Replacements in a minibinder against 8-oxo-dGTP diphosphatase

The target is 8-oxo-dGTP diphosphatase from Thermoplasmata: MLVTAGIILKEGKILIAKREEGKWEFPGGKVEDGEEIEECLKRELKEELNININIHINIVKPFIKVKQSDIELHAFLVLCNEKPVAKIHKELRWIDIDEIDRYDFMDADKKIVEELKKVKNELVVFKSSF

The starting minibinder is: SEREEEARRLREELIRLIEKIQILILEIAVAKRDPKLKEEYKRLKEEARRYLEEFRRVAKRLKALTGEDLSDVFDYEAYEKLPERFQ

A model of the two together, with the target as the first chain:
């Protein structure tokens, strides 16, 4: 089963989303039959957060592929200036990567967390909003 | 006025530089994770260094013109500490 996730970056912070059952995730979802992975990401971010990404205009970069059980998760780094709205999640939160260990993530997403910590210094070069 | 127009042009240039640098920062982070991209990581860092230098020059010009200081958008010292290569 193919799944996408968006690691949404704004001003050195990342967006995390709380599921109804209380664990955190990076927003995304299951790739449907005949759908490209990037199209899935665009659809899921619109459906879940009401944000529009245009893959040709916004910056979307493949970051990591995680295989766990029958799931293959494709996580992308996403730059987006739009304000997200929690359409399905209990809570959205912008956090510094330094805070990430305070949050209990879904199991597949924990691998994303581990990899983000390895590149934290690169990602935090961008300090503040303009 | 001429002053206001120049300030607007400088702000527009800074926005373009921010976007370019953000793209490069993401590419650097991706390349750091992949040992096969060691040479690309080095190339991207040098490219980003050149854009960061240009950002500082334009930000200095804007500060001189308006007093507005945007030099802190990027942590230049943190960037300089990034390794040339990783294991």
């Amino acid at each position: 089963m193919l799944v996408t996730a968006g690691i949404i970056l704004k001003e050195g912070k990342i967006l995390i989303a709380k599921r109804e059952e209380g664990k955190w995730e990076f927003p995304g979802g299951k790739v449907e039959d005949g759908e490209e992975i990037e199209e899935c990401l665009k659809r899921e971010l619109k459906e879940e957060l009401n944000i529009n990404i245009n893959i040709h205009i916004n910056i979307v970069k493949p970051f990591i592929k995680v295989k766990q059980s029958d799931i293959e998760l494709h996580a992308f780094l996403v730059l987006c200036n739009e304000k997200p709205v929690a359409k399905i999640h209990k809570e959205l939160r912008w956090i510094d990567i330094d805070e990430i260990d305070r949050y209990d993530f879904m199991d597949a997403d924990k691998k994303i967390v581990e990899e983000l910590k390895k590149v934290k210094n690169e990602l935090v070069v961008f300090k503040s909003s303009f | 006025s001429e002053r206001e127009e120049e300030a607007r042009r400088l702000r527009e240039e800074l926005i373009r530089l921010i976007e370019k640098i953000q793209i490069l920062i993401l590419e650097i982070a991706v390349a750091k994770r992949d040992p096969k991209l060691k040479e690309e990581y080095k190339r991207l860092k040098e490219e980003a260094r050149r854009y960061l230098e240009e950002f500082r020059r334009v930000a200095k010009r804007l500060k001189a013109l308006t007093g507005e200081d945007l030099s802190d958008v990027f942590d230049y010292e943190a960037y300089e500490k990034l390794p040339e290569r990783f294991q």

All structures and binding effects described here come from computation, not measurement.

1. What happens if the binder's first helix takes L to P at position 26 and E to F at position 27? Result: Predicted binding is far weaker, and the mutant has no reliable placement on the target. In the starting template, L26 rests against target I59, K61, L77 and L79, while E27 forms a salt bridge with that lysine. Proline probably disrupts the helix, and phenylalanine cannot supply the charge pair.

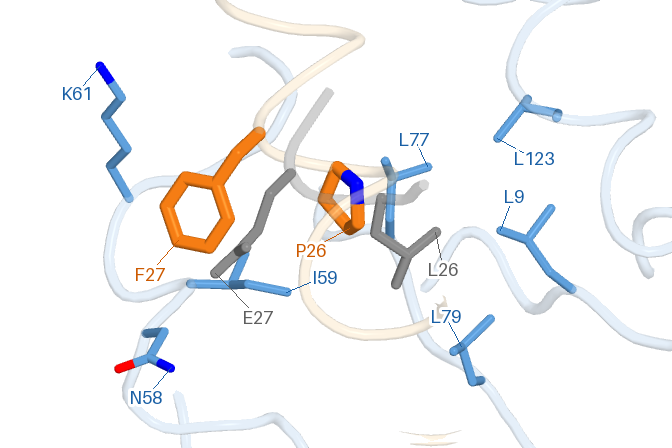
L to P at position 26 and E to F at position 27 near target I59, K61, L77 and L79, with old side chains gray, new ones orange and target residues blue. The close-ups each come from a single predicted structure, whose polar contacts are dashed; the text counts only contacts that most of the models share.

2. What about L to N at position 26 with K to D at position 32? Result: The pair is predicted to weaken binding. Polar N26 gives up leucine's hydrophobic contacts and only grazes target F63 and V119. Binder K32 had a salt bridge to target E122, where D32 now sets like charges together. The binder shifts, and its E27 loses the bridge to target K61.

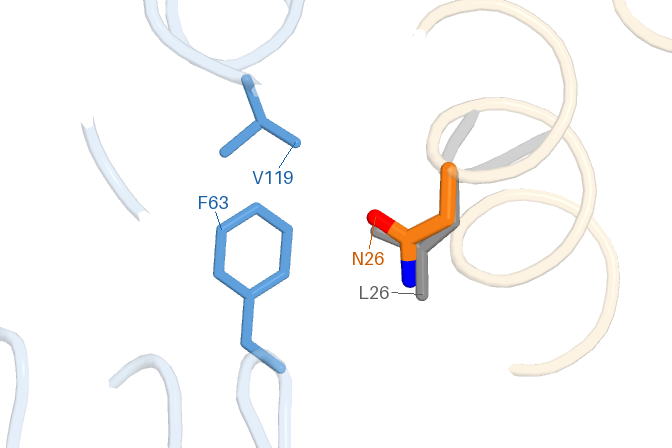
L to N at position 26 near target F63 and V119, with the old binder laid onto the new pose.

3. How does the binder take A to R at position 29 and V to F at position 30? Result: These replacements are expected to hurt badly, and no dependable bound arrangement emerges. The template's A29 nestles against target V119 and L123, while its V30 lightly brushes target K61, P62 and L77. The larger side chains may keep the helix from lying close to this surface.

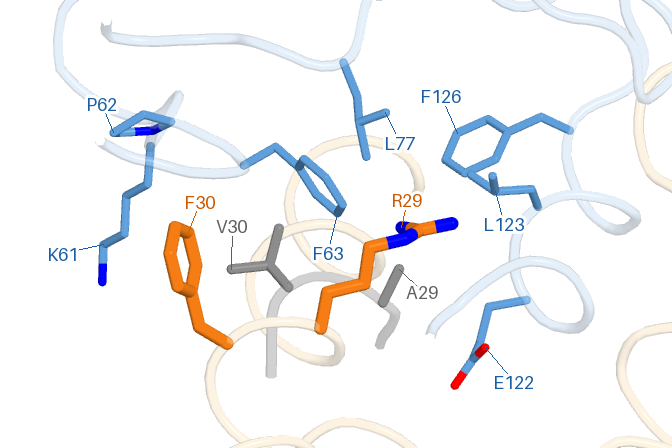
A to R at position 29 and V to F at position 30 near target K61, P62, L77 and L123.

4. Suppose we make K to E at position 32 and, in the binder's loop, L to S at position 70? Result: The mutant is predicted to destabilize the complex. Binder E32 loses lysine's hydrogen bond to the target K118 backbone and faces target E122 with a like charge, a plausible penalty. Binder S70 still reaches target F130, but binder L26 comes away from target K61, L77 and L79.

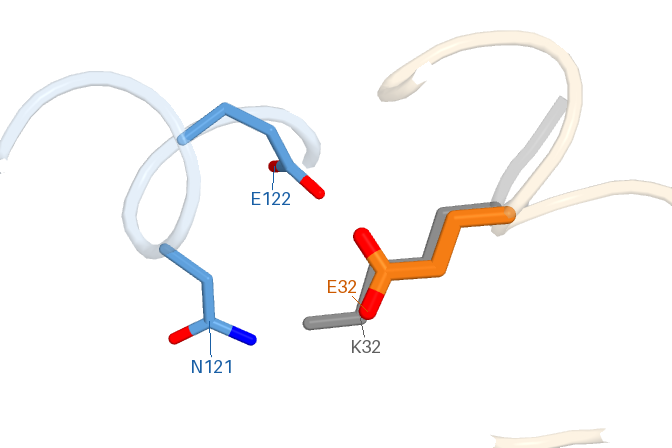
K to E at position 32 near target N121 and E122, with the old binder laid onto the new pose.

5. What follows from L to Y at position 70 and F to S at position 74, both in the loop? Result: Predicted binding is about the same, and the template stays. Binder Y70 lets go of target F130, and binder S74 only skims target F126, where phenylalanine met both V125 and F126. The binder shifts so that its I25 and I28 reach target F130, which may compensate.

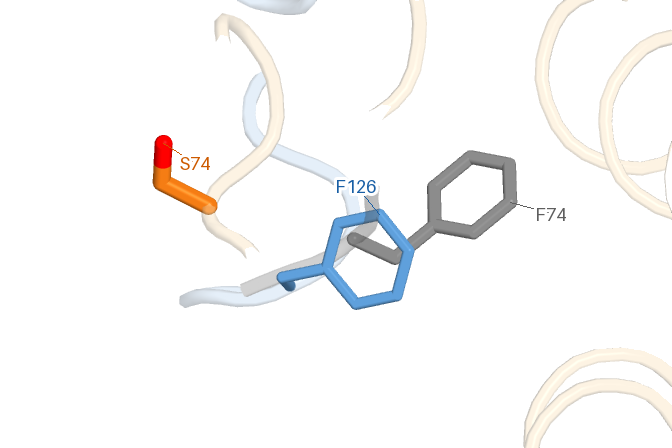
F to S at position 74 near target F126, with the old binder laid onto the new pose.

6. Back in the first helix, what do Q to I at position 22 and I to K at position 28 do? Result: They are predicted to weaken binding greatly, leaving the binder's placement uncertain. Binder Q22 had lain against target L79 and F126, and binder I28 just reached target E122. A lysine near that glutamate sounds attractive, but branched isoleucine may fit glutamine's space poorly. The two effects cannot be separated.

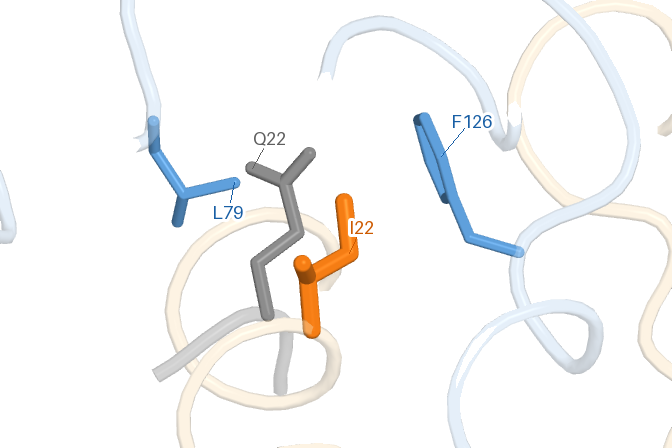
Q to I at position 22 near target L79 and F126, with the mutant laid onto the earlier design's pose.

7. What would you expect from I to R at position 15 and K to A at position 32? Result: Predicted binding is stronger, and this mutant becomes the template. Binder R15 keeps the contact with target F130, which binder R11 and L14 now join. Small A32 gives up the salt bridge and only brushes target V119 and E122, while binder I28 settles against that glutamate. The added packing may outweigh the lost bridge, though neither replacement can be credited alone.

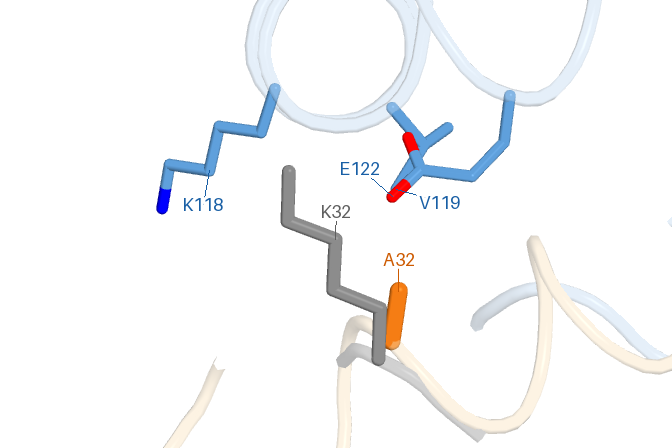
K to A at position 32 near target K118, V119 and E122.

8. How about R to M at position 33 with Y to V at position 79, in the third helix? Result: The pair is expected to hurt greatly. Binder M33 stays against target F63 and E115 but cannot reproduce arginine's hydrogen bond to the F63 backbone or its salt bridge to E115. The shorter binder V79 loses steady contact with target V125, and binder R11, L14 and R15 leave target F130. Any of these losses could contribute.

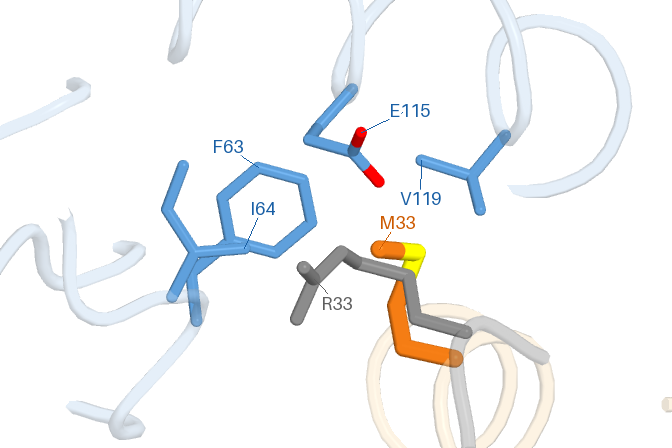
R to M at position 33 near target F63, I64, E115 and V119.

9. What if two aromatic rings go in, Q to F at position 22 and A to Y at position 29? Result: Predicted binding is much weaker, with no trustworthy model of the complex. In the template, Q22 meets target L79 and F126, and A29 meets target V119 and L123. Those partners are hydrophobic, but the rings probably need more room than they offer.

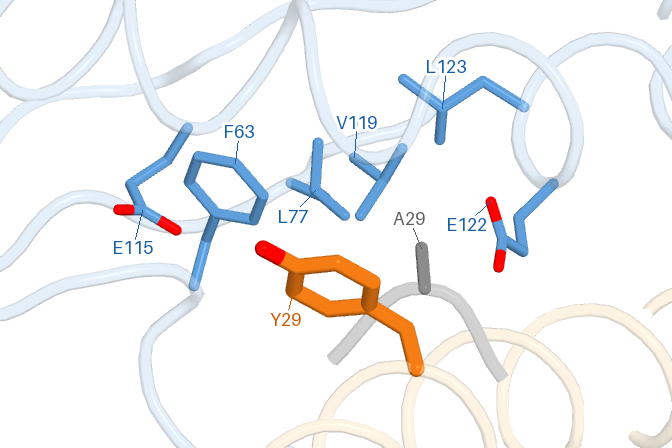
A to Y at position 29 near target F63, L77, V119 and L123.

10. And L to F at position 14 with A to L at position 29? Result: This mutant is predicted to destabilize the complex severely. Binder F14 still touches target F130, while binder L29 adds target L77 and E122 to alanine's partners. Yet binder I18 loses target F126, and binder I25 loses target L123. Leucine may be wedging the helix away, gaining contacts at its neighbors' expense.

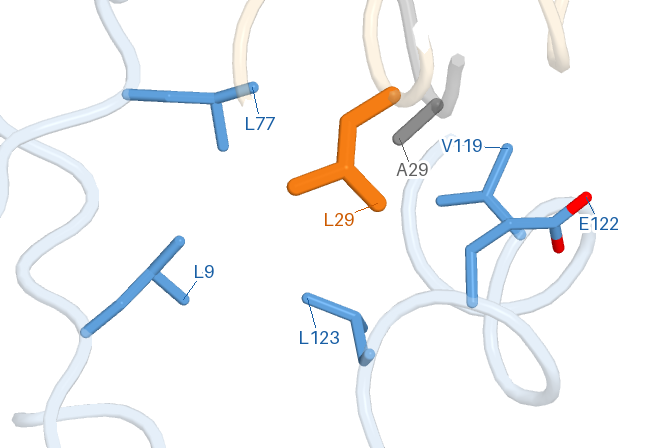
A to L at position 29 near target L77, V119, E122 and L123.

11. What comes of K to I at position 45 and R to G at position 50, in the second helix? Result: The replacements are predicted to strengthen binding, and both enter the template. Neither position has a lasting target contact before or after. Binder Y41 gains packing against target E122 and binder E27 loses packing against target K61, but the contacts do not clearly explain the gain.

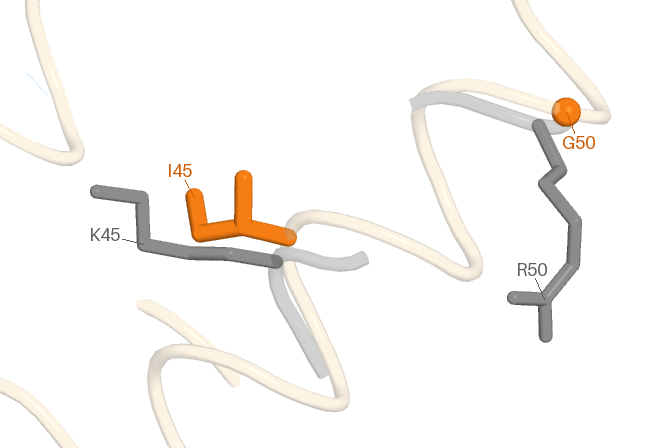
K to I at position 45 and R to G at position 50, with no target residue close enough to be drawn.

12. How do Q to M at position 22 and D to L at position 72 fare? Result: Predicted binding is far weaker. Binder M22 keeps glutamine's contacts with target L79 and F126. In the binder's loop, L72 loses the backbone hydrogen bond that aspartate made with target S128, and binder L14 and R15 part from target F130. The grip on the target's tail may be loosening, through either replacement.

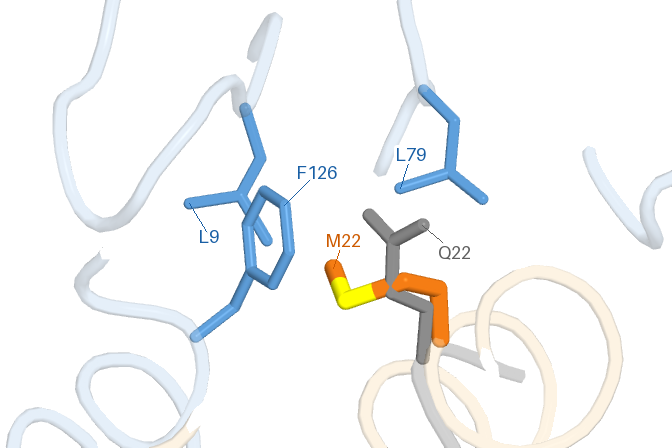
Q to M at position 22 near target L9, L79 and F126.

13. What is the effect of K to L at position 42 with Y to F at position 79? Result: The pair is predicted to stabilize the complex and is carried into the template. Binder position 42, in the second helix, has no steady target partner with either residue. Binder F79 lies against target V125 as tyrosine did, suggesting that the hydroxyl is dispensable. Binder E27 regains its packing against target K61, though so small a change leaves the cause unclear.

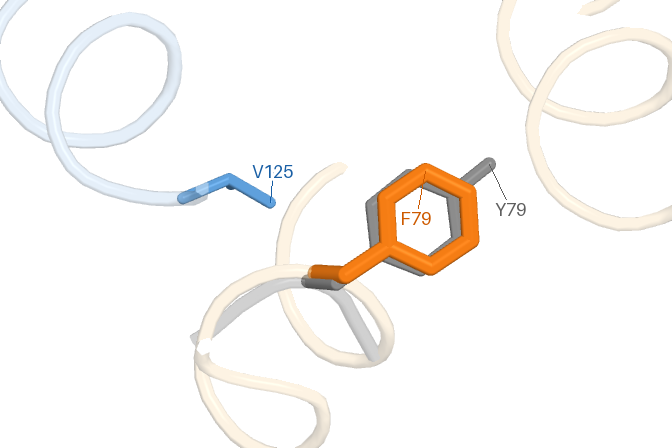
Y to F at position 79 beside target V125.

14. Suppose A to L at position 29 comes with V to R at position 30? Result: The combination is expected to hurt severely. Binder L29 again reaches target L77 and E122 as well as V119 and L123. Where valine made only light contact, binder R30 presses a positive charge against target K61, and binder L26 and E27 lose their packing there. Crowding and repulsion are both plausible causes.

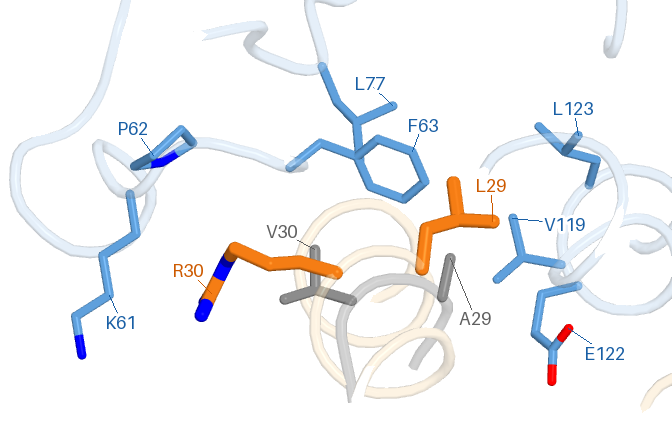
A to L at position 29 and V to R at position 30 near target K61, L77, V119 and L123.

15. What about L to Y at position 26 with A to R at position 29? Result: Binding is predicted to weaken sharply, and the mutant cannot be placed with confidence. The template's L26 fits against target K61, L77 and L79, and its A29 against target V119 and L123. Both replacements bring bulk and polar groups to a mostly hydrophobic patch, which probably cannot accommodate them.

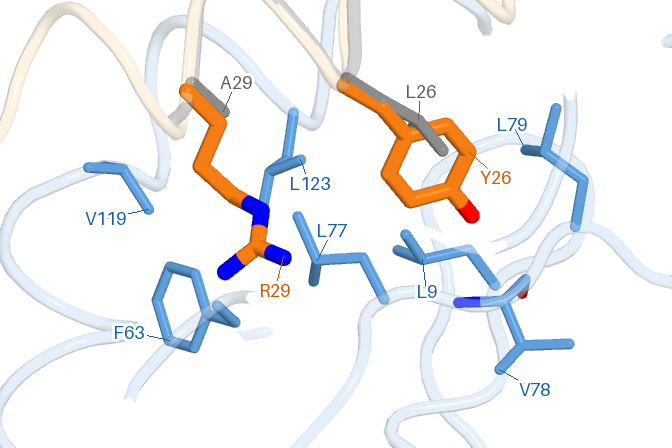
L to Y at position 26 and A to R at position 29 near target L77, L79, V119 and L123, with the mutant laid onto the earlier design's pose.

16. What happens with F to Y at position 74 and L to E at position 82? Result: Predicted binding is much weaker. Binder Y74 keeps the ring's contacts with target V125 and F126. In the third helix, binder L82 had rested on target N121 and E122, and its replacement holds neither. Repulsion from target E122 is a reasonable inference, though the new hydroxyl at position 74 may also matter.

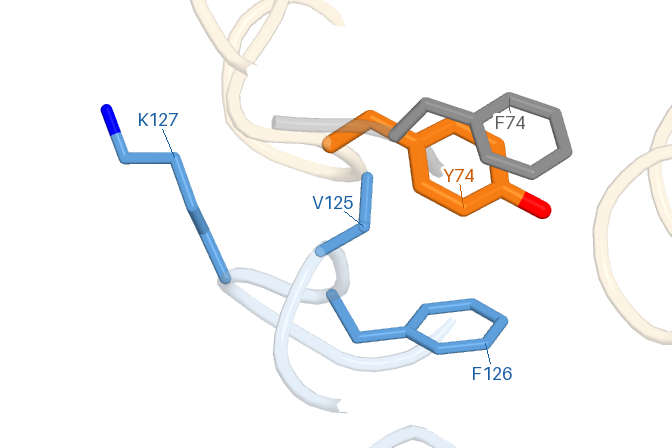
F to Y at position 74 near target V125, F126 and K127.

17. How does the first helix respond to L to H at position 14 and R to E at position 15? Result: The mutant is predicted to weaken binding. Both positions lose their hold on target F130, as does binder R11. Leucine and arginine's long chain probably cover that ring better. A new hydrogen bond from binder E19 to target H56 apparently does not make up the difference.

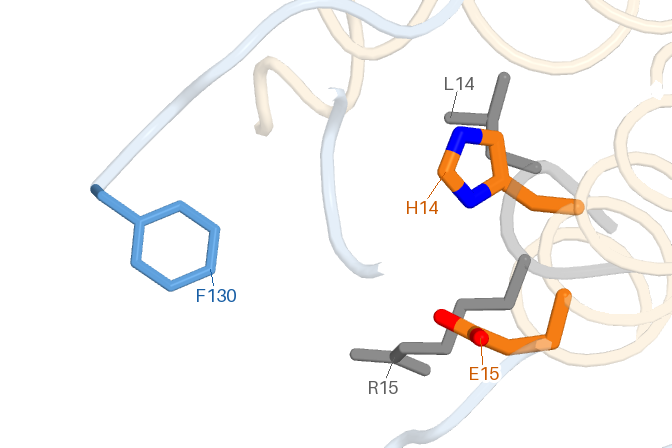
L to H at position 14 and R to E at position 15 near target F130.

18. What do G to P at position 50 and F to L at position 79 bring? Result: They are expected to hurt. Binder position 50 still has no steady target partner, and binder L79 still meets target V125, so the contacts do not explain the outcome. Proline may strain the second helix, or leucine may fill the space less well than a ring.

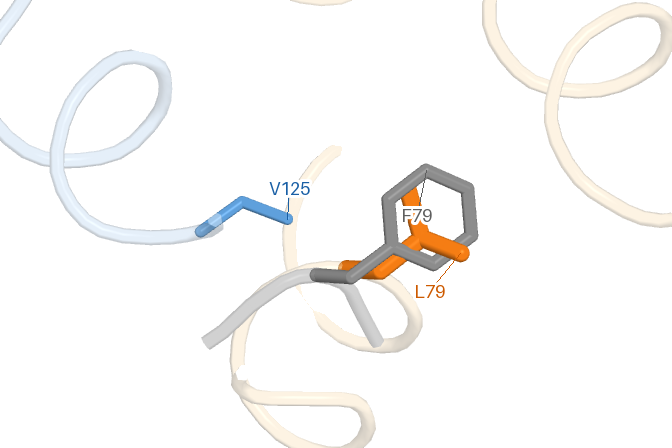
F to L at position 79 beside target V125.

19. What would you predict for I to M at position 25 and E to Q at position 27? Result: Predicted binding is essentially unchanged, and the template is kept. Binder M25 holds target V125 while trading F126 for E122. Binder Q27 gives up the salt bridge to target K61, but hydrogen bonds to the target I59 backbone and lies against I59 and V60. Gains and losses appear to balance.

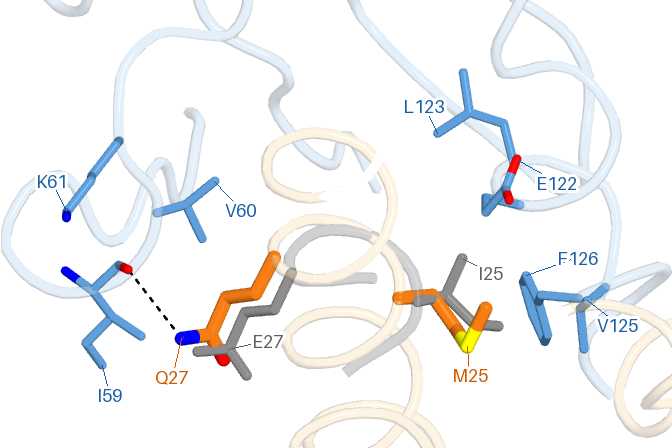
I to M at position 25 and E to Q at position 27 near target I59, V60, K61, E122, V125 and F126.

The best design combines mutants 7, 11 and 13, carrying R15, A32, L42, I45, G50 and F79. Its interface is modelled with confidence, and its predicted binding is far stronger than that of the start. Its sequence is: SEREEEARRLREELRRLIEKIQILILEIAVAARDPKLKEEYLRLIEEARGYLEEFRRVAKRLKALTGEDLSDVFDYEAFEKLPERFQ

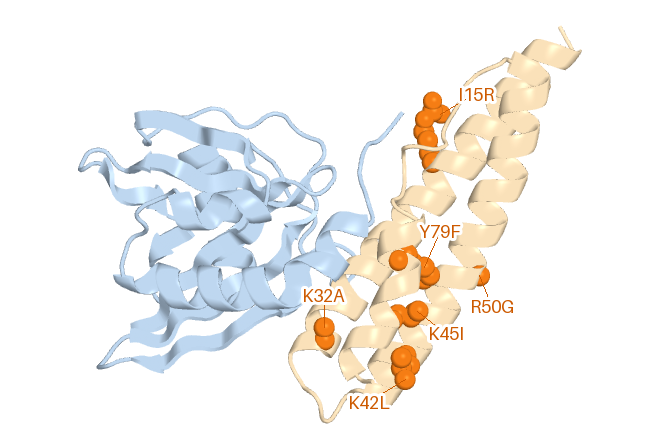
The whole final complex, with the target pale blue, the binder pale orange and the side chains that differ from the start as orange spheres.

What, then, does this target want? The predictions favor a first helix that fits closely against the target's hydrophobic L77, L79, V119 and L123, using binder Q22, an aliphatic L26 and a small A29. Every mutant that enlarges position 29 has far weaker predicted binding, although each carries another replacement. At the edge of this patch, the favored designs keep binder R33 for its bonds to target E115 and the F63 backbone, whereas the salt bridge from binder E27 appears exchangeable for a hydrogen bond.

Along the target's tail, the predictions favor hydrophobic or long side chains at binder positions 11, 14, 15 and 18 around target F130. They also favor backbone hydrogen bonds from binder D72, V73 and D75, a ring at binder position 79 against target V125, and nonpolar binder A32 and L82 near target E122. They argue against acidic residues at positions 32 and 82, a positive charge at position 30 beside target K61, and proline within the helices.